Mutating an antibody Fv against an Rrf2 family regulator

The target is an Rrf2 family transcriptional regulator from Bacillota, possibly a single domain of it.

Target sequence: MRFSTRATYGLRLCFLIAIAPDKVSLQTLSKQTGHSEKYLEQLIGMLRRGGIVTSKRGAGGGYSLSRPASEITLRDMLVALEDNIDITDCASGSCSDNYCPNKKIFSYLHREIDKLLTSFTLEDMVNEYKCY

Starting Fv: VH: DVQLQESGPSLVKPSQTLSLTCSVTGDSFSRGTWSWIRKFPGNRLEYMGYVWTEDNTYYNPSLKSRISITRDTSKNQYYLDLNSVTTEDTATYYCANLGSGYWGQGTLVTVSA VL: DIVLTQSPATLSVTPGNSVSLSCRASQSVELRLHWYQQKSHESPRLLIKAAFRRASGIPSRFSGSGSGTDFTLSINSVETEDFGMYFCQQSYTRNPTFGGGTKLEIK

Co-folded model of the target and the binder:
Amino acid sequence: MRFSTRATYGLRLCFLIAIAPDKVSLQTLSKQTGHSEKYLEQLIGMLRRGGIVTSKRGAGGGYSLSRPASEITLRDMLVALEDNIDITDCASGSCSDNYCPNKKIFSYLHREIDKLLTSFTLEDMVNEYKCY
Amino acid sequence: DVQLQESGPSLVKPSQTLSLTCSVTGDSFSRGTWSWIRKFPGNRLEYMGYVWTEDNTYYNPSLKSRISITRDTSKNQYYLDLNSVTTEDTATYYCANLGSGYWGQGTLVTVSA
Amino acid sequence: DIVLTQSPATLSVTPGNSVSLSCRASQSVELRLHWYQQKSHESPRLLIKAAFRRASGIPSRFSGSGSGTDFTLSINSVETEDFGMYFCQQSYTRNPTFGGGTKLEIK
């Protein structure tokens, strides 16, 4: 299983927004990541539509989390950044083959991955950062 | 590492305001939700509320009319004010960051005439 | 509010034996159920996060399982330092709630 570079960069962006003491500007995020403001605006757009990030205009404006980091799961962030987080169509229940032995195994794997993705929060990521 | 410590009076009279301070050391105060929890005699735990970033707070509905949680980022402290206390507010008060599992050592506050 | 019901209220065990502690939620909390230990004169100590994730520094004899409404904390081969109170706590809603606790005591 491999997540897109979009997801990888988007998760890093969530982390940077979470550790900021206040709202953070697009310019600041661009300096911290080395990515263009245009590219970051696309990622932020996905995160806003997914209910992860909110924005405020004007002086003292910028981006912040829409809710506490402890309420934002890894699954929430990946769903906002990826088109599809299922490993196969069979795992999501889209498979029409009623006799496929792989359907049972993939359904189990899907549930276990979903459980893991739901068990981690953005707050966990922030707390684990101190180990580096 | 993050350390939390409660401070304030151990005895408060009925109808007064109970005011406690939590001092946070070790790491950035501004990253998480900073909570107050109390433990009544008989080991019942009650979540009181949190302060998040800026003026974002949450209060337990059972306390909503009496409670205020505020912070001072420059001092790395946050505060509990509980108004109009009664003997039923006698408890051990903890400050905590529940997401990280860091708790203060607790302070017993007795409400008595 | 989500009510968490812990059972049994008290559990007496001889060191070396294994025990299971139960926490039942009044509605689904998915995996957002956490376990704490509190010994006399100490603050609560996080044992298990998100139903099954052992916190840093917690011995492997502690494990958690369950999802939705029914959760279990298991302690294999109880040691003398394990006696004390155990609480479950949900973080599914903005108003976290705690169970009434299970006292683990020496038989």

Structures and changes in binding all come from a computational model, and none is measured. Numbering is sequential along each chain.

At the start, heavy R31 lies against target I19 and V126, close to the like charge of K130, which forms a salt bridge with heavy D27. Heavy T33 touches target P68, and heavy W52 covers target L65, R67 and P68. Light L31, A50, F52 and R53 line target K115, L116, S119 and F120, while light K49 and R53 pair with target D124. Each trial mutates the working design, the best so far.

1. For heavy G99L + light F52L + light R53S, predicted binding is lower. The model cannot place the variant reliably, so its new contacts are unknown. Light F52 offers a broad ring to target K115, L116 and S119, and serine can hardly replace the salt bridge from light R53 to target D124. Either change could be costly, as could added bulk at heavy 99.

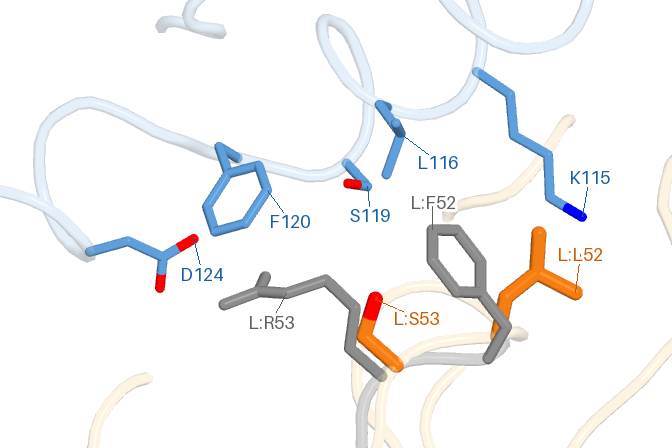
Light R53S and F52L, overlaid on the earlier pose near target L116, S119 and D124, with old side chains gray, new ones orange and target residues blue. Throughout, dashed lines are the polar contacts of just the one model drawn; the text counts only contacts that most of the models share.

2. Predicted affinity for the heavy R31W + W52E variant goes down, and its placement is uncertain. Tryptophan removes the positive charge near target K130 but brings a large ring to the surface at I19. Glutamate puts a charge where heavy W52 covers target L65, R67 and P68, probably sacrificing nonpolar contact.

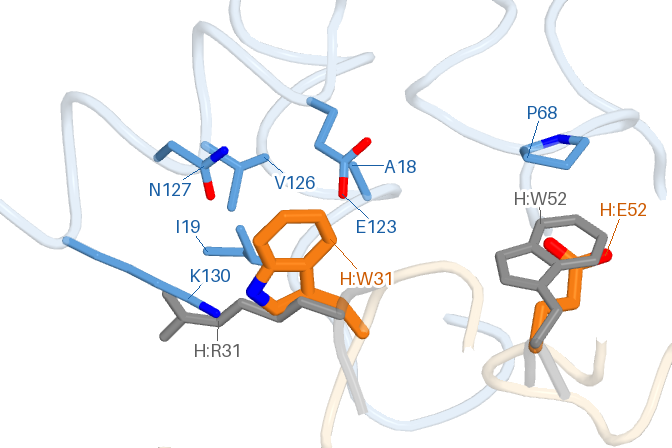
Heavy R31W and W52E near target I19, P68, V126 and K130.

3. With heavy S30K + heavy G99T + light R53L in place, modelled binding falls. No dependable structure emerges. The heavy residues being replaced only graze the target, whereas light R53 bonds to target D124 and the backbone of S119. Leucine can do neither, which makes it a plausible culprit.

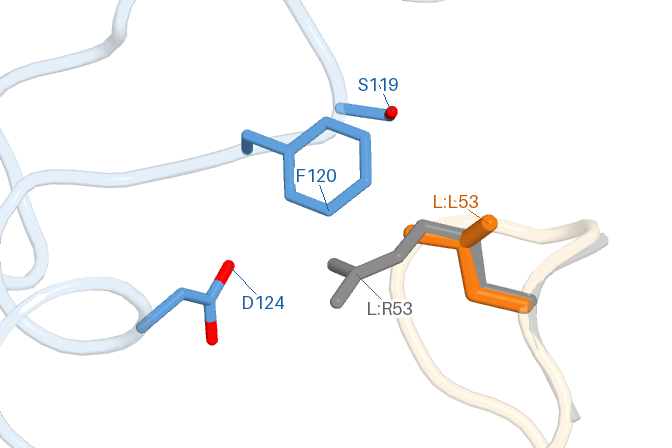
Light R53L, overlaid on the earlier pose beside target S119, F120 and D124.

4. Our model suggests that heavy D27E + light R32Y hinders recognition of the target. Glutamate keeps the charge that pairs with target K130, and light R32 only brushes target S70, E71 and T73. These contacts do not explain the loss, and the variant's position is too uncertain to help.

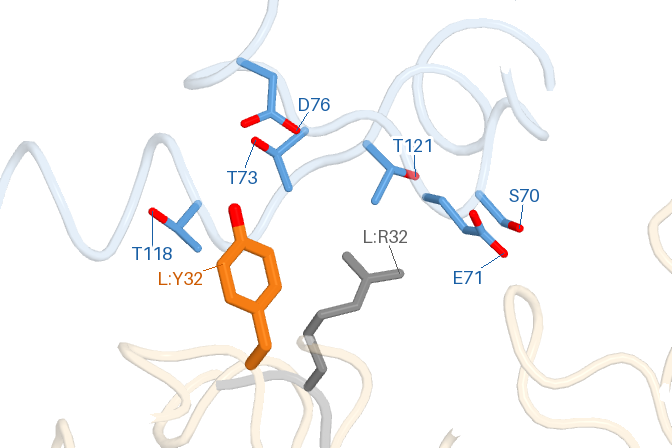
Light R32Y near target S70, E71, T73 and D76.

5. Under heavy W52D + light L31D + light A50H, predicted binding deteriorates relative to the working design. The binding mode is unresolved. Aspartates replace the hydrophobic groups beside target P68 and K115, while histidine enlarges the residue facing target S119. Nearby target R67 and K115 might seem to invite acids, but lost packing may outweigh that attraction.

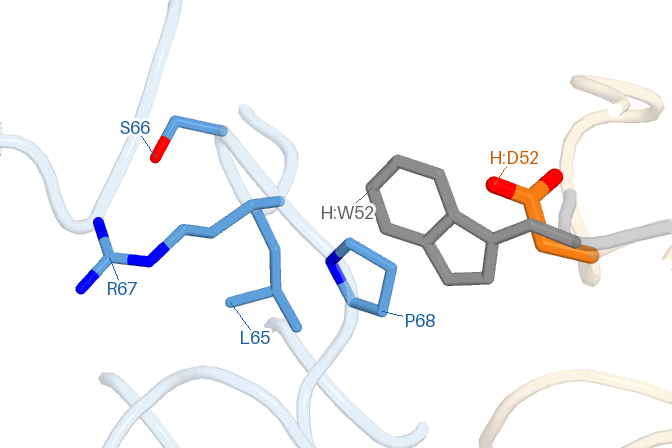
Heavy W52D, overlaid on the earlier pose along target L65, S66, R67 and P68.

6. For heavy S30T + light R32L + light A50L, computed binding is lower, again without a trustworthy structure. Heavy S30 skims target P21, and light A50 meets target S119. Leucine at light 32 may suit the polar neighbourhood of target S70, E71 and T73 poorly, but the effects cannot be separated.

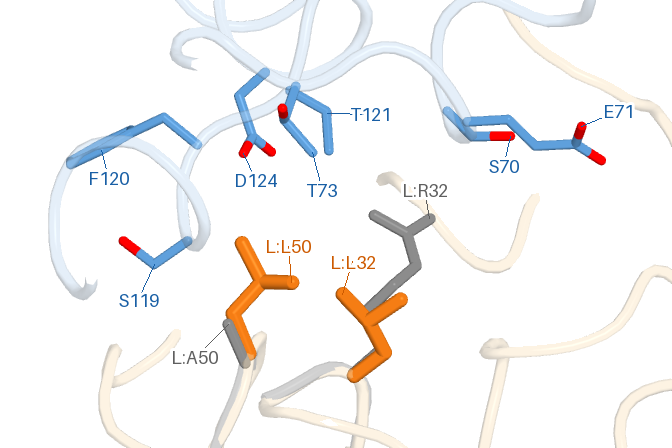
Light R32L and A50L, overlaid on the earlier pose near target E71, T73 and S119.

7. Predicted affinity for the heavy F29I + R31I + G32R variant goes up. Heavy I31 keeps the contact with target I19 and, though it gives up V126, no longer sets a positive charge beside K130. Heavy R32 reaches target N127 with a hydrogen bond that glycine cannot offer. Heavy 29 makes no lasting target contact either way. Moving the arginine along the loop appears helpful, and this variant becomes the working design.

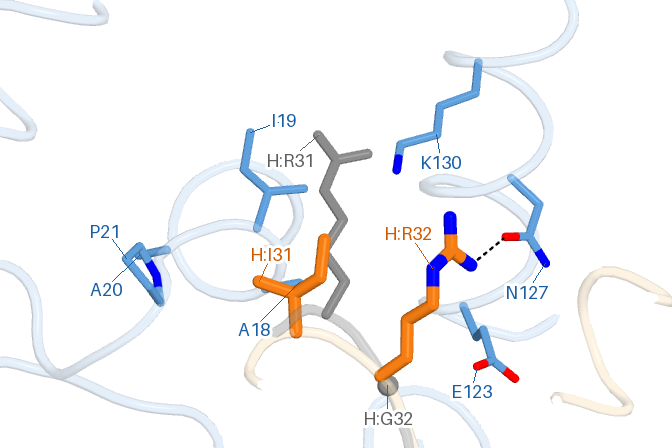
Heavy R31I and G32R near target I19, E123, N127 and K130.

8. With heavy T53G + light E30G in place, modelled binding stays about level. Heavy 53 stays off the target, and light 30 loses only a glancing touch on target T118. Elsewhere, heavy E54 gains a salt bridge to target K23 but also nears the like charge of D22, effects that may cancel. Neither mutation is kept.

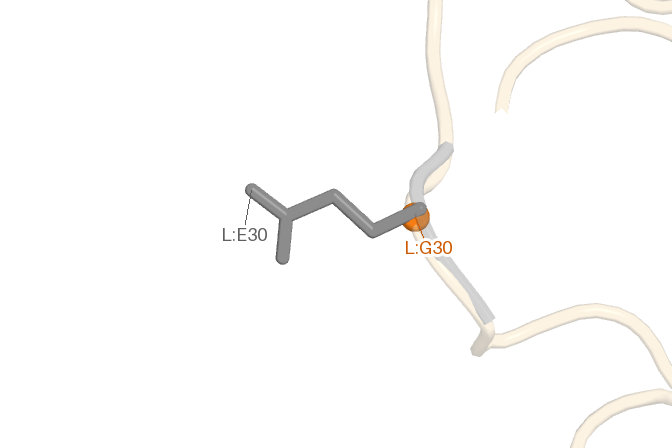
Light E30G, with the old binder overlaid on the new pose and no target residue close enough to draw.

9. Our model suggests that heavy I31Q + heavy T33I + light R32E severely hinders recognition. It finds no convincing arrangement. Glutamine makes the partner of target I19 polar, and isoleucine removes a hydroxyl near target S70 and E123. Glutamate cannot donate the hydrogen bond that light R32 now makes to the backbone of target T118.

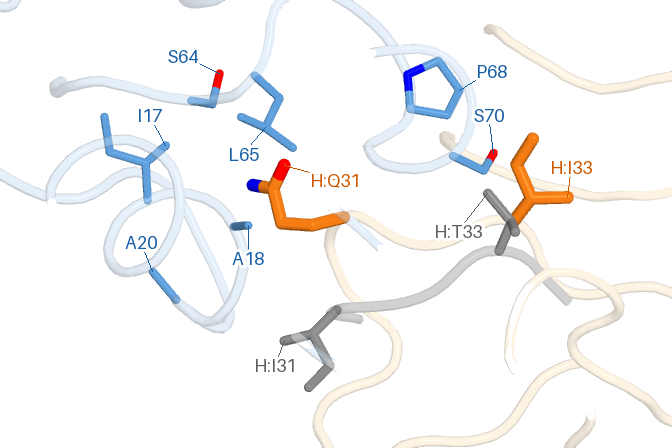
Heavy I31Q and T33I near target A18, A20, P68 and S70.

10. On introducing heavy Y50F + heavy W52L + light F52I, predicted binding deteriorates sharply. Phenylalanine lacks the hydroxyl through which heavy Y50 bonds to target E71. The other mutations remove rings from target L65 through P68 and from L116. The new structure is unreliable, but preserving hydrophobic character alone seems insufficient.

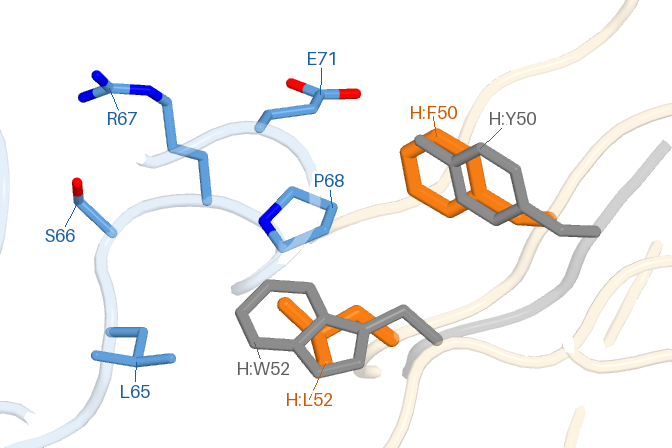
Heavy W52L and Y50F beside target L65, R67, P68 and E71.

11. For heavy I31F + heavy N97D + light F52Y, computed binding is much lower, and the docking is doubtful. Heavy N97 hydrogen-bonds to target E123, so aspartate would turn a donor into a repelling charge. Phenylalanine may also crowd target I19, and tyrosine adds a hydroxyl near target L116.

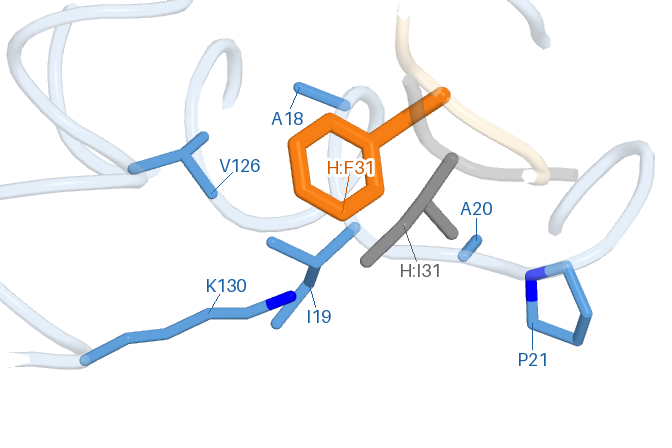
Heavy I31F near target A18, I19, V126 and K130.

12. Predicted affinity for the heavy T33Q + heavy Y50H + light R32E variant goes down steeply. No credible complex results. Histidine may be too short to reach target E71 as heavy Y50 does, and glutamine lengthens a side chain near target P68. Light R32E again removes the donor to the target T118 backbone, though it is never tested alone.

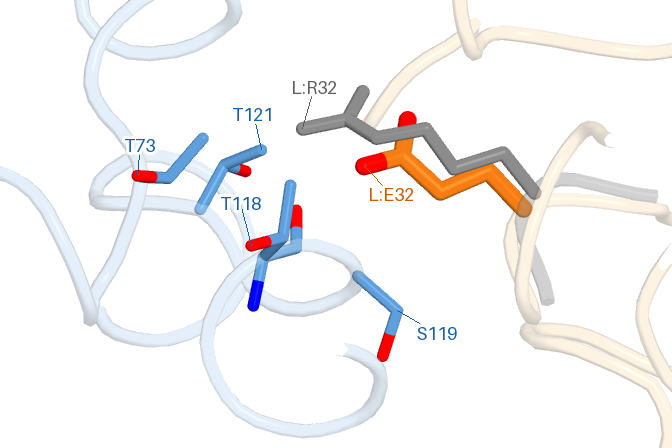
Light R32E, overlaid on the earlier pose near target T73, T118, S119 and T121.

13. With heavy S30T + light R94K in place, modelled binding rises. Threonine still rests against target P21, although the serine's hydrogen bond to that backbone disappears. Lysine preserves the salt bridge to target E71. The contacts offer no clear reason for the gain. Both mutations are carried forward, including the S30T that belongs to a losing combination in trial 6.

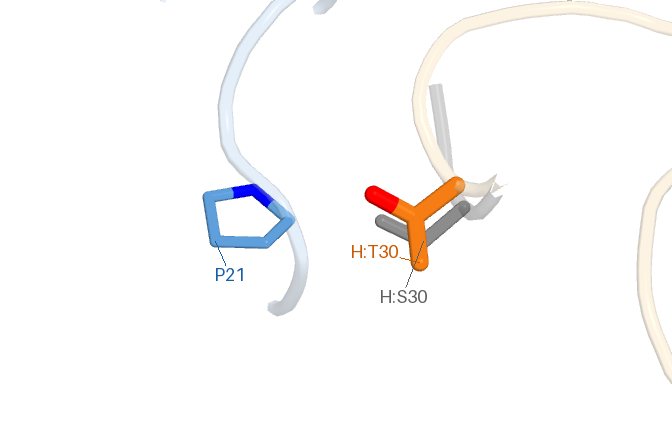
Heavy S30T beside target P21.

14. Our model suggests that heavy D27K + T33D + E54N greatly enhances recognition. Heavy K27 lies along target Y132, heavy D33 keeps target P68 and hydrogen-bonds to S70, and neutral heavy N54 bonds to target D22. The binder shifts, and heavy R32 gains a salt bridge to target E123 and a bond to the Y132 backbone. These gains appear to outweigh the like charge between heavy D33 and target E123, along with lost contacts from heavy N56, heavy G99 and light L31. All three mutations enter the working design.

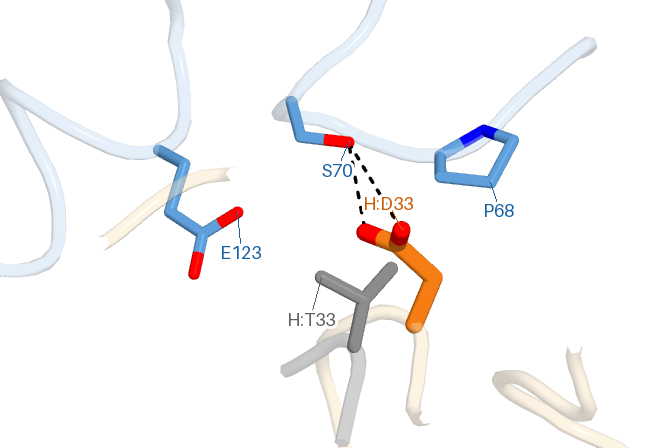
Heavy T33D among target P68, S70 and E123.

15. Under heavy Y50I + light F52L, predicted binding deteriorates greatly. Heavy I50 still touches target P68 but cannot hydrogen-bond to E71. Light L52 retains target K115 while losing L116 and S119. Heavy W52 also covers less of the target, and heavy R32 releases the target Y132 backbone. The smaller side chains seem to loosen the interface beyond their own positions.

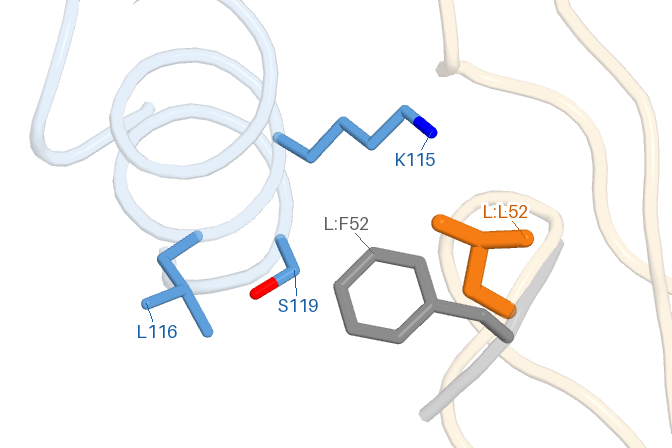
Light F52L beside target K115, L116 and S119.

16. For heavy Y50R + light A50F + light P96Y, computed binding is higher. Heavy R50 gives up target P68 but forms a salt bridge with E71. Light Y96 also hydrogen-bonds to target E71, and light R32 bonds to its backbone while approaching the like charge of R67. Light K94 loses its bridge to target E71. Light F50 spreads across target T73, T118, S119 and T121, where alanine meets only S119. Broader packing and a well-partnered glutamate probably both help, and the set is kept.

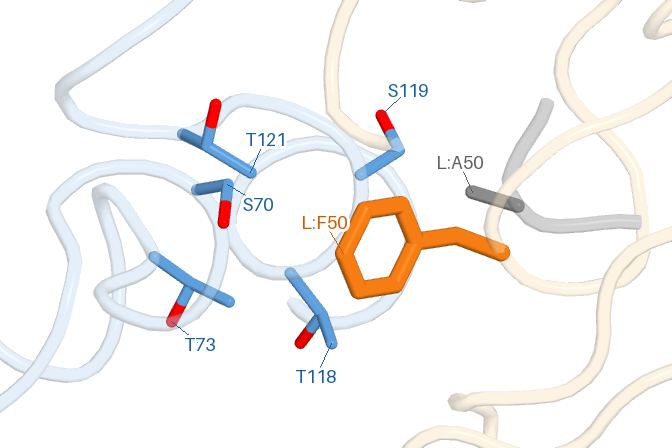
Light A50F against target T73, T118, S119 and T121.

17. Predicted affinity for the heavy K27D + light F50A + light A55E variant goes down sharply. Heavy D27 regains its salt bridge to target K130 but loses lysine's contact with Y132 and its bonds to the backbones of both. Light A50 shrinks back to target S119 alone, and light 55 stays out of contact. Heavy R32 also loses its bond to target Y132. The two reversions are the likely causes, and the working design stands.

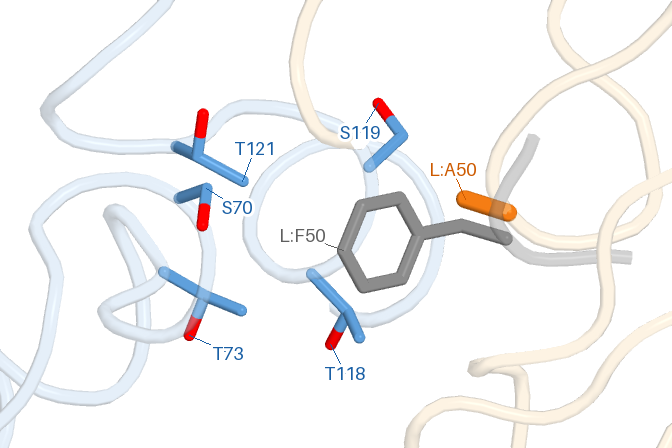
Light F50A near target T73, T118, S119 and T121.

The best design is that of trial 16, with a confidently modelled interface and far better predicted binding than the start. It carries heavy D27K + F29I + S30T + R31I + G32R + T33D + Y50R + E54N and light A50F + R94K + P96Y.

Final Fv: VH: DVQLQESGPSLVKPSQTLSLTCSVTGKSITIRDWSWIRKFPGNRLEYMGRVWTNDNTYYNPSLKSRISITRDTSKNQYYLDLNSVTTEDTATYYCANLGSGYWGQGTLVTVSA VL: DIVLTQSPATLSVTPGNSVSLSCRASQSVELRLHWYQQKSHESPRLLIKFAFRRASGIPSRFSGSGSGTDFTLSINSVETEDFGMYFCQQSYTKNYTFGGGTKLEIK

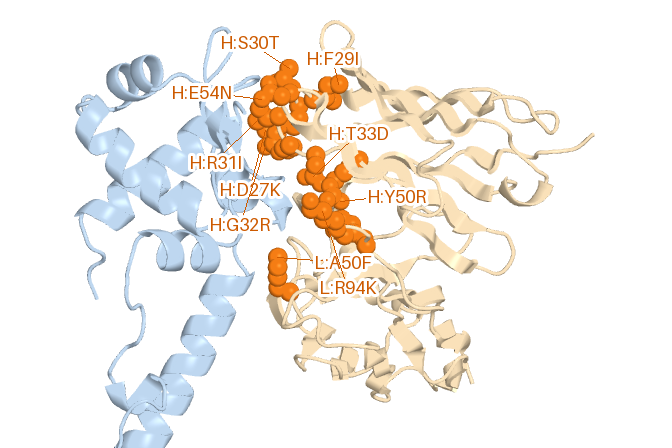
The final complex, with the target pale blue, the binder pale orange and side chains that differ from the start shown as orange spheres.

Because mutations come in groups, the preferences at single positions are inferences. The predictions favor aromatic rings on the target's broad surfaces: tryptophan at heavy 52 over R67 and P68, phenylalanine at light 52 along K115, L116 and S119, and phenylalanine at light 50 across T73, T118, S119 and T121. Target I19 and P21 suit compact, branched partners, isoleucine at heavy 31 and threonine at heavy 30.

The target's acidic residues call for positive charges and hydrogen-bond donors: heavy R50 and light Y96 at E71, heavy R32, N97 and S100 at E123, light R32 at D76, and light K49 at D124. Lysine at heavy 27 reaches the backbone near the target's C terminus, light R53 lies against target S119 and F120, and the short heavy D33 bonds to target S70.

The predictions argue against shrinking the aromatic side chains, leaving heavy 50 unable to bond to target E71, placing large rings at heavy 31, or replacing the arginines at light 32 and 53. They also disfavor acids at heavy 52 and 97, and at heavy 27 even when a salt bridge to target K130 is available.